# Mutating a nanobody against a putative Vibrio quinol monooxygenase

The target is a putative quinol monooxygenase from Vibrio, or possibly one domain of it. The site spans a helix, neighbouring strands and short loops.

Target sequence: MSEKTLTCVAVFAAREGKAQQLKEILDNLVIHTRKEPGCLSYEVFTSTENNQRFLVNELYKSKADFEYHSNTPYLKALQRELPKLAEEADIRTY

Starting nanobody: QVQLVESGGGLVQAEGSLRLSCLVSGDSIDNVLMGWYRQAPGKQREFVARIINPMTFKYADSVRGRFTISKDNSKKTLYLQMGSLQPEDTAVYYCRLDKGGVYWGQGTQVTVSS

Predicted complex (target, then binder):
Amino acid sequence: MSEKTLTCVAVFAAREGKAQQLKEILDNLVIHTRKEPGCLSYEVFTSTENNQRFLVNELYKSKADFEYHSNTPYLKALQRELPKLAEEADIRTY
Amino acid sequence: QVQLVESGGGLVQAEGSLRLSCLVSGDSIDNVLMGWYRQAPGKQREFVARIINPMTFKYADSVRGRFTISKDNSKKTLYLQMGSLQPEDTAVYYCRLDKGGVYWGQGTQVTVSS
């Protein structure tokens, strides 16, 4: 009963003065997301060349598990805050 | 055939606000890359903002937090909320859509007086 795992890579560029607030929100997402049964890994990185840029590397058991994650209250909260905190966001799945 | 029609431009004083709309006919805009560009007299057309979805977007440095791009898929409409407008924002604003090709609207004039 294997399903294809799904990798998600999200990149965020924080608005000037918003990097710490964005990082705190992402760290909170790590805590919540790692409790999801379908989440295999979820890790936040800060760019060594630009501390305003973050990458989130995510692995889920299946596409359905990623869709579950996408509809959680904490992910929806991020979507509402993101325009205030980031000047660029880019999410790709593989 | 996809068509784009911009609206919401006009004359506004500095520090004012405007909301531009771009109505799309002929196709869905769900997960479609759309954006705003502008062209001032005597200058080349320049990027303002683009969006695919709420988690995938980019703004030009020149609009630094003053503009917000958004998209309402059910209304097939792209928006640009422009605040803290300055005379340098005076331009014709164009809607762009990328789906199997590049589509442009005819533009809407924004004029910011001091």

Numbering is sequential along each chain, not an antibody scheme. All structures and outcomes are computed, with effects drawn from comparing predicted interfaces rather than from measurement.

Mutations are always in the nanobody, and positions 52 to 59 lie in CDR2. Each variant is built on and compared with the incumbent, the best design so far. Mutations carry forward only when a variant takes that title.

## 1. P54L and T56S

Pro54 grazes target Leu82, while Thr56 hydrogen-bonds to the backbone of target Ile91. According to the structural model, the pair sharply decreases binding.

No reliable pose emerges. Serine keeps the hydroxyl, so the missing methyl group or the loss of proline's rigidity may be responsible.

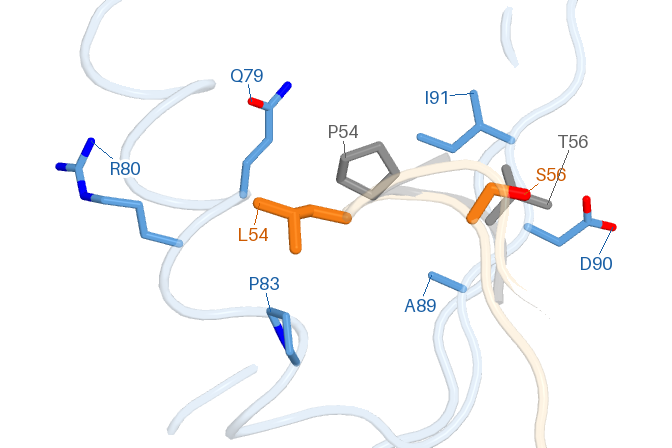
P54L and T56S near target Gln79, Pro83 and Ile91, with old side chains gray, new ones orange and target residues blue. In every panel, a dashed line is a polar contact in that particular model; some don't hold up in repeat predictions, and the text doesn't count them.

## 2. F57G

Phe57 lies against target Leu82 and the stretch from Ala86 to Ala89, with a backbone hydrogen bond to Ala89. If F57G were made, binding would probably be badly compromised.

The nanobody cannot be placed with confidence. Glycine removes the ring and loosens the backbone, probably costing both packing and strand-like pairing.

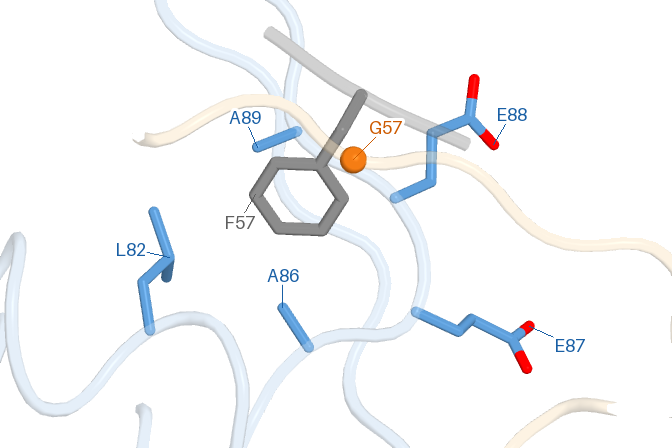
F57G laid onto the earlier pose, with target Leu82 and Ala86 to Ala89.

## 3. P54F and Y59S

Pro54 only brushes target Leu82, whereas Tyr59 rests on target Glu87 and pairs with its backbone. Here's my read on these mutations: probably a large loss in affinity.

The docking becomes uncertain. Phenylalanine may crowd the loop, or serine may be too small to cover Glu87.

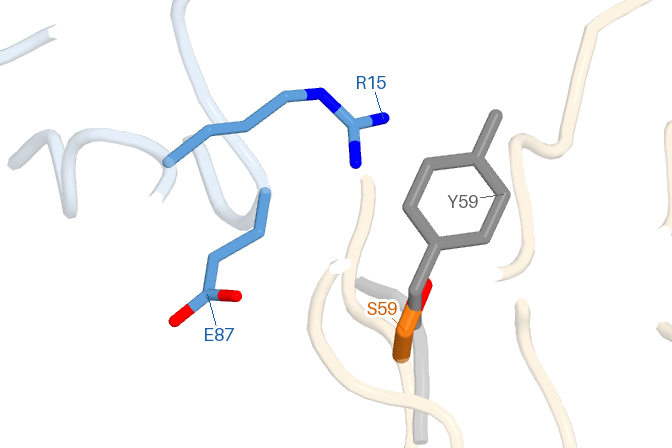
Y59S beside target Arg15 and Glu87.

## 4. F57V and Y59K

These replace the aromatics that contact target Leu82 and Ala86 to Ala89. The predicted binding verdict: greatly worsened.

There is no dependable pose. Lysine looks like a natural partner for target Glu87, but any attraction apparently cannot make up for losing both rings.

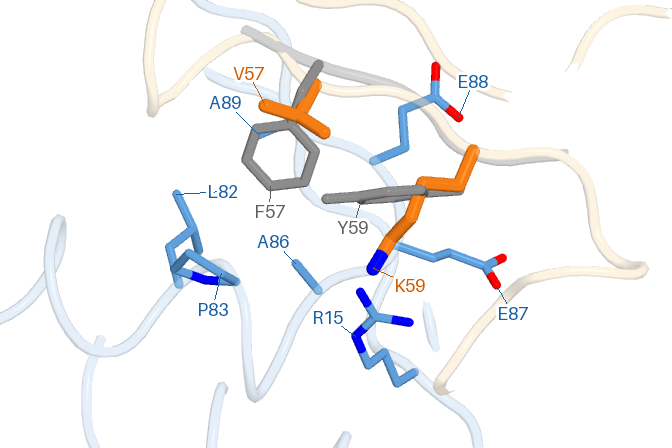
F57V and Y59K laid onto the earlier pose, near target Leu82, Glu87 and Ala89.

## 5. T56V and K58N

Thr56 bonds to the backbone of target Ile91, and Lys58 leans on target Glu88. Under these mutations, predicted binding is much worse.

The complex is too uncertain to read. Valine lacks threonine's hydroxyl and asparagine drops a positive charge beside an acidic stretch, so either could matter.

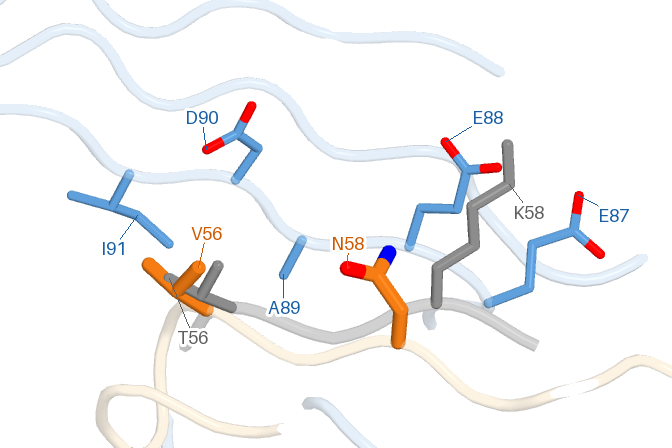
T56V and K58N along target Glu87 to Ile91.

## 6. T56K and F57I

Thr56 holds the backbone of target Ile91, next to where Phe57 covers target Leu82 and Ala89. The model predicts that this pair greatly decreases binding.

No convincing arrangement appears. Isoleucine may be a poor stand-in for a flat ring, though this variant cannot separate the two mutations.

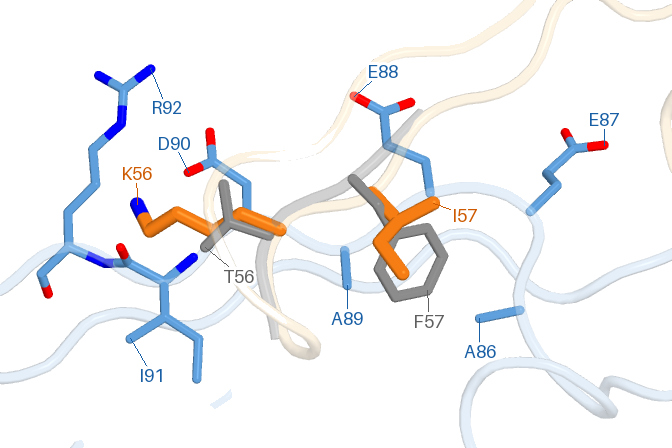
T56K and F57I laid onto the earlier pose, along target Ala86 to Arg92.

## 7. Y59H

Tyr59 packs against target Glu87 and shares a backbone hydrogen bond with it. With Y59H, binding would probably be greatly improved, and this variant becomes the incumbent.

His59 keeps that bond and adds one from its side chain to the Glu87 backbone. In the nanobody framework, the Gly65 backbone now bonds to Glu87, and Thr68 to target Arg15. The smaller, polar ring plausibly lets the framework settle closer.

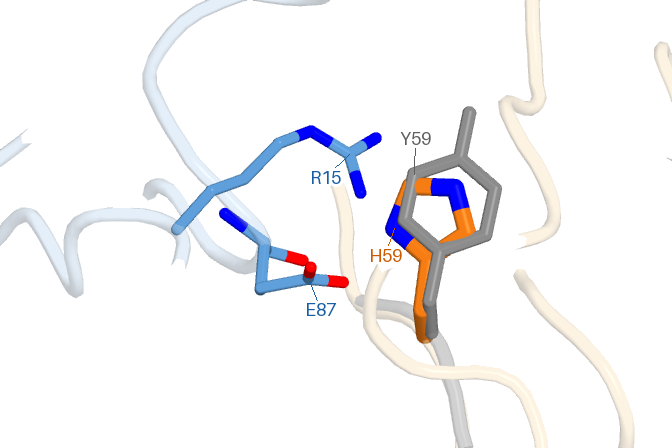
Y59H with target Arg15 and Glu87.

## 8. M55L and T56K

Met55 sits among target Phe12, Leu78, Gln79, Leu82 and Ile91. In this incumbent, Thr56 only skims target Ala89, Asp90 and Ile91. My read is a probable gain in affinity, making this the new incumbent.

Leu55 packs more narrowly, on Gln79 and Ile91, but forms backbone hydrogen bonds with Asp90 and Ile91. Lys56 makes a salt bridge to Asp90, lies against Ile91 and bonds to its backbone. Together these seem to outweigh the like charge of nearby target Arg92, though neither mutation can claim the credit alone.

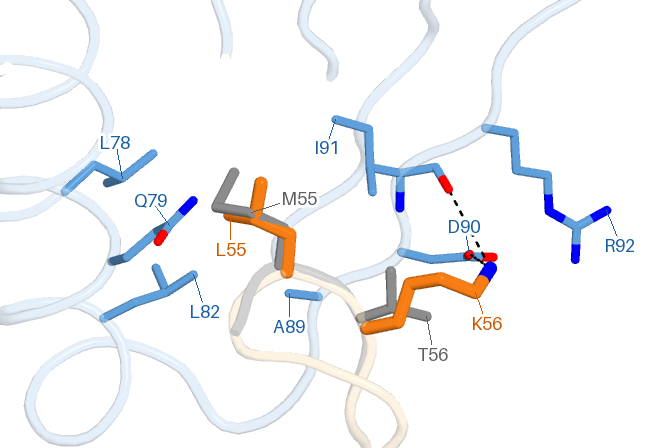
M55L and T56K near target Gln79, Asp90, Ile91 and Arg92.

## 9. L55F and F57T

Leu55 touches target Gln79, Asp90 and Ile91, while Phe57 covers target Leu82 and Ala86 to Ala89. The computed verdict on binding: much worsened.

No trustworthy pose remains. A ring at 55 apparently cannot substitute for the one at 57.

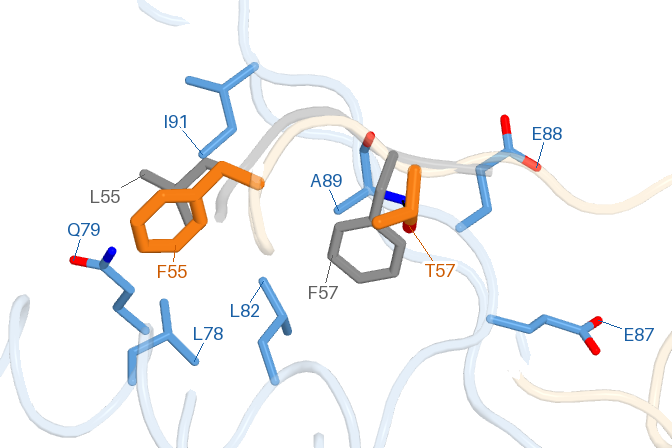
L55F and F57T near target Gln79, Leu82, Ala89 and Ile91.

## 10. K58R

Lys58 rests against target Glu88. Under K58R, predicted binding is essentially unaffected, so the incumbent stays.

Arg58 makes the same contact, suggesting that either long, positive side chain serves here.

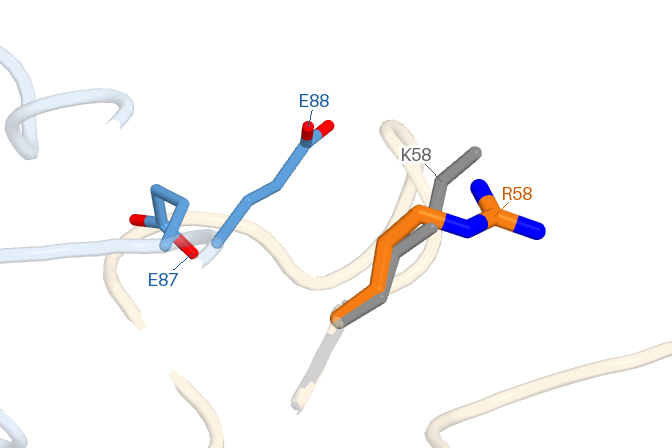
K58R beside target Glu87 and Glu88.

## 11. F57M and K58N

Phe57 spans target Leu82 and Ala86 to Ala89, with Lys58 on target Glu88. According to the model, these mutations strongly decrease binding.

Met57 keeps Ala86, Glu87 and the backbone bond to Ala89, but loses packing on Leu82, Glu88 and Ala89. Asn58 still touches Glu88, and nanobody Leu55 and Thr68 gain packing on target Leu82 and Arg15, respectively. Thinner coverage at 57, the lost charge at 58, or both could explain the drop.

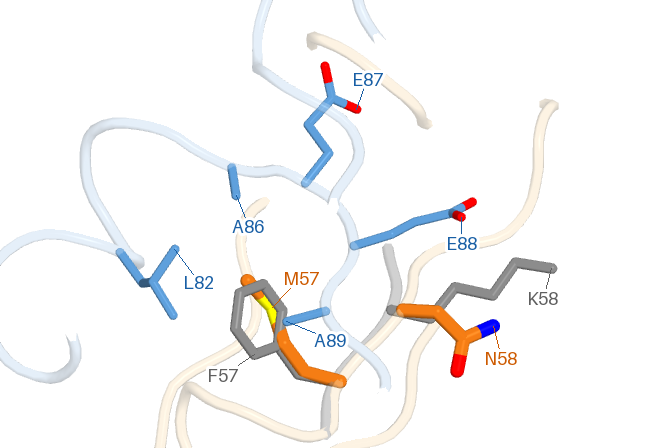
F57M and K58N with target Leu82 and Ala86 to Ala89.

## 12. F57D and H59I

Phe57 packs on target Leu82 and Ala86 to Ala89, and His59 bonds to the backbone of target Glu87. With both mutations, binding would probably be severely compromised.

The pose is unresolved. Aspartate likely repels target Glu87 and Glu88, and isoleucine cannot make histidine's side-chain bond.

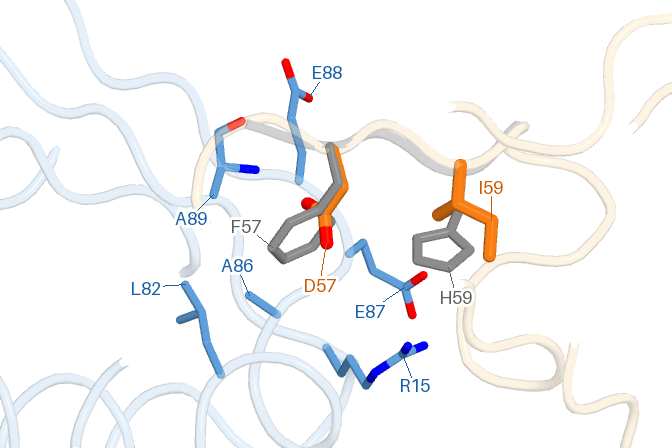
F57D and H59I laid onto the earlier pose, near target Leu82, Glu87 and Glu88.

## 13. L55D and F57W

Leu55 packs on target Gln79 and Ile91, and Phe57 on the patch around target Leu82. My read: probably a steep loss in affinity.

No clear binding mode survives. Aspartate brings charge to a greasy surface, and tryptophan may be too bulky.

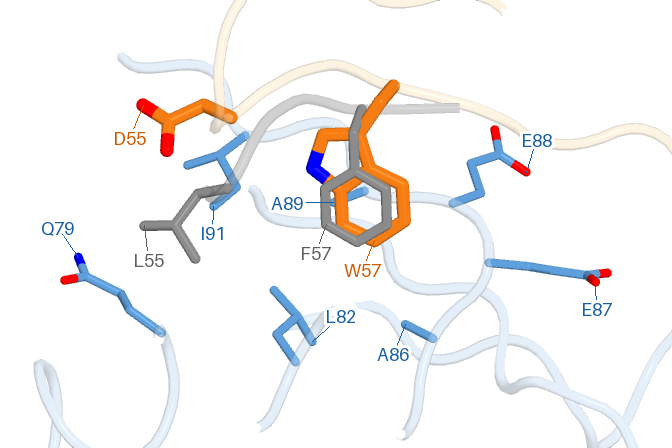
L55D and F57W near target Gln79, Leu82 and Ile91.

## 14. I52K and D98E

Neither Ile52 nor Asp98, in CDR3, touches the target consistently. The predicted binding verdict: improved, and this variant takes over as incumbent.

Lys52 and Glu98 make no lasting target contact either, so the contacts do not explain the gain.

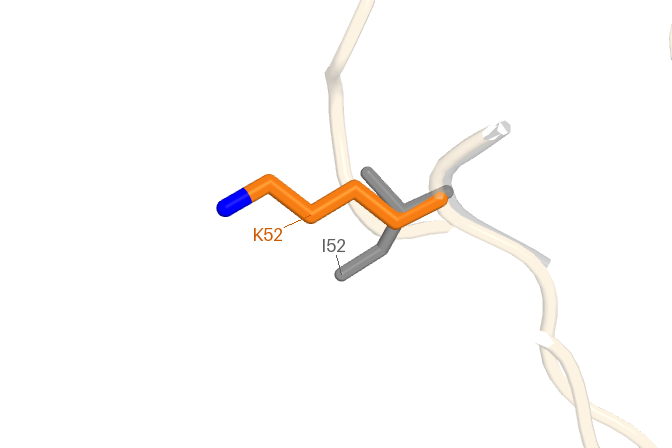
I52K, with no target residue close enough to draw.

## 15. P54Y and L55F

Pro54 now rests on target Gln79. Leu55 packs on Gln79 and Ile91 and pairs with the target backbone at Asp90 and Ile91. Under these mutations, expected binding is far worse.

Tyr54 reaches target Pro83, and Phe55 adds target Leu75, Leu78 and Leu82. However, position 55 loses its backbone bonds, as do nanobody Lys56 with Ile91 and nanobody Phe67 with target Arg15. The extra bulk probably pries the paired backbones apart.

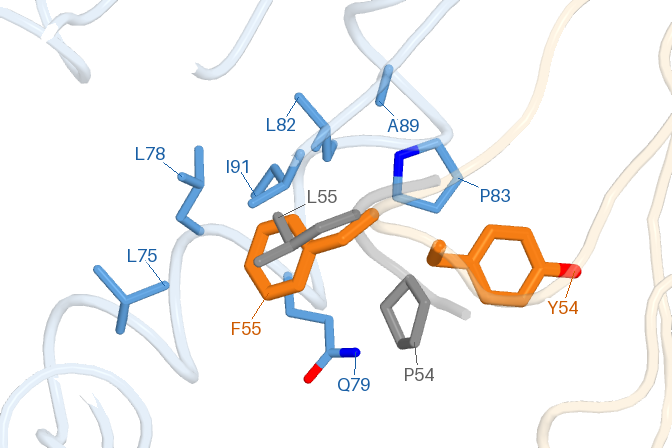
P54Y and L55F near target Leu75, Gln79, Pro83 and Ile91.

## 16. F57N and K58P

Phe57 packs around target Leu82 and pairs with Ala89, while Lys58 touches target Glu88. The model predicts that this pair decreases binding heavily.

No credible pose results. Asparagine gives up the hydrophobic ring, and proline likely distorts the strand-like backbone.

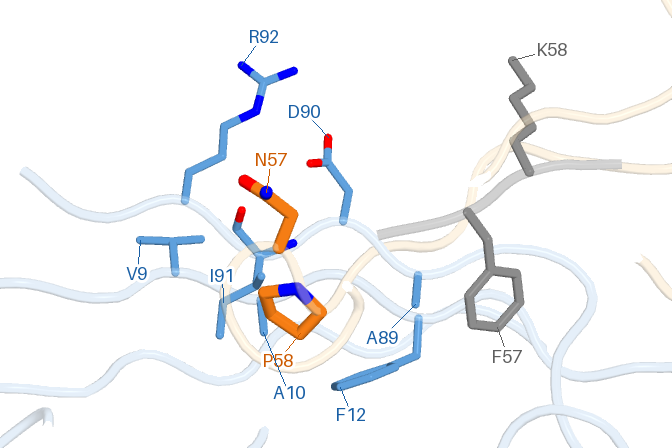
F57N and K58P laid onto the earlier pose, with target Phe12 and Ala89 to Arg92.

## 17. K58R and H59Y

Lys58 lies on target Glu88, and His59 bonds to the backbone of target Glu87. If these mutations were made, binding would probably be seriously compromised.

Arg58 gains a salt bridge to Glu88, and Tyr59 keeps the backbone pairing but lacks histidine's extra bond. Framework bonds vanish from Gly65 to target Glu87 and from Phe67 and Thr68 to target Arg15. Since K58R alone is neutral in variant 10, undoing variant 7 is the likely cause.

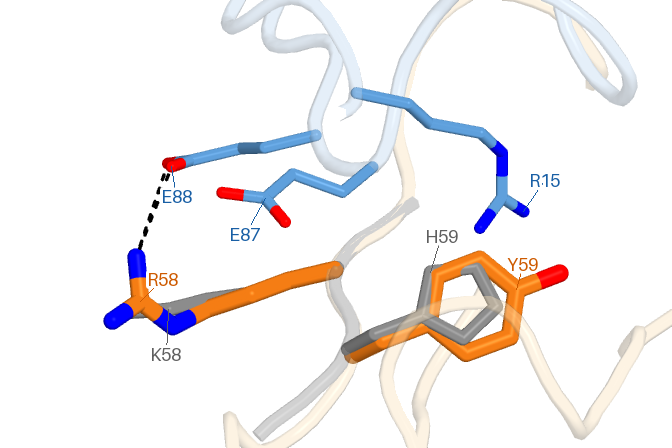
K58R and H59Y with target Arg15, Glu87 and Glu88.

## 18. L55I

Leu55 packs on target Gln79 and Ile91, with backbone bonds to Asp90 and Ile91. My read on L55I: probably a large loss in affinity.

Ile55 adds target Leu82, and nanobody Arg64 bonds to the backbone of target Ala14. But the backbone bonds at 55 disappear, along with the nanobody's Pro54 contact to Gln79, Lys56 bond to Ile91 and Phe67 bond to target Arg15. Branching next to the backbone may push the loop out of alignment.

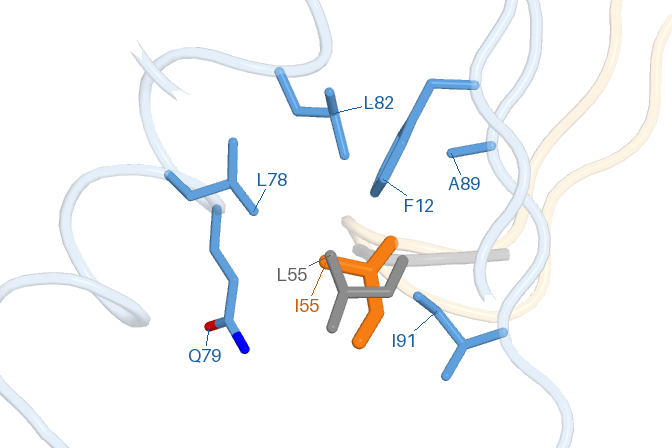
L55I among target Phe12, Gln79, Leu82 and Ile91.

## What this target wants

The overall best is variant 14, carrying I52K, M55L, T56K, Y59H and D98E. It has a confidently modelled interface and is predicted to bind far better than the start.

Final nanobody: QVQLVESGGGLVQAEGSLRLSCLVSGDSIDNVLMGWYRQAPGKQREFVARIKNPLKFKHADSVRGRFTISKDNSKKTLYLQMGSLQPEDTAVYYCRLEKGGVYWGQGTQVTVSS

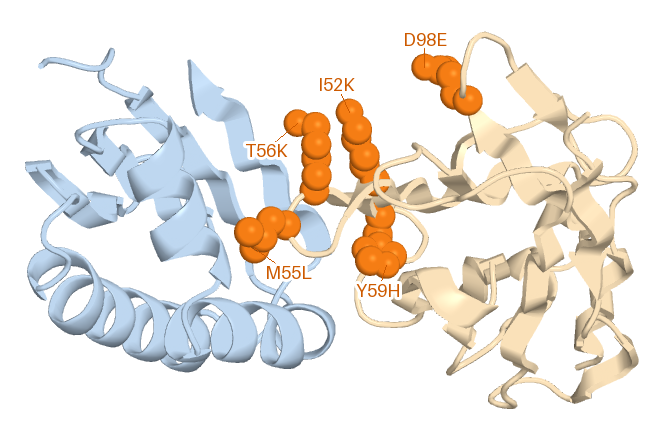
The final complex, with the target pale blue, the nanobody pale orange and side chains that differ from the start as orange spheres.

The predictions favor a CDR2 whose positions 55 to 59 pair backbone to backbone with target Glu87 to Ile91. They favor leucine at 55 against Gln79 and Ile91, together with lysine at 56 for Asp90. Position 57 suits phenylalanine, spread over Leu82 and Ala86 to Ala89: every variant replacing it fares far worse, although only glycine is tested alone. Lysine or arginine serves at 58 beside Glu88. At 59, histidine is preferred, apparently helping framework Gly65, Phe67 and Thr68 reach target Glu87 and Arg15.

The predictions also favor keeping Pro54, though it is never changed alone. They disfavor isoleucine at 55 and tyrosine at 59, and suggest avoiding bulky rings at 54 and 55 and acids at 55 and 57. Above all, extra side-chain contact does not appear to repay broken backbone hydrogen bonds here.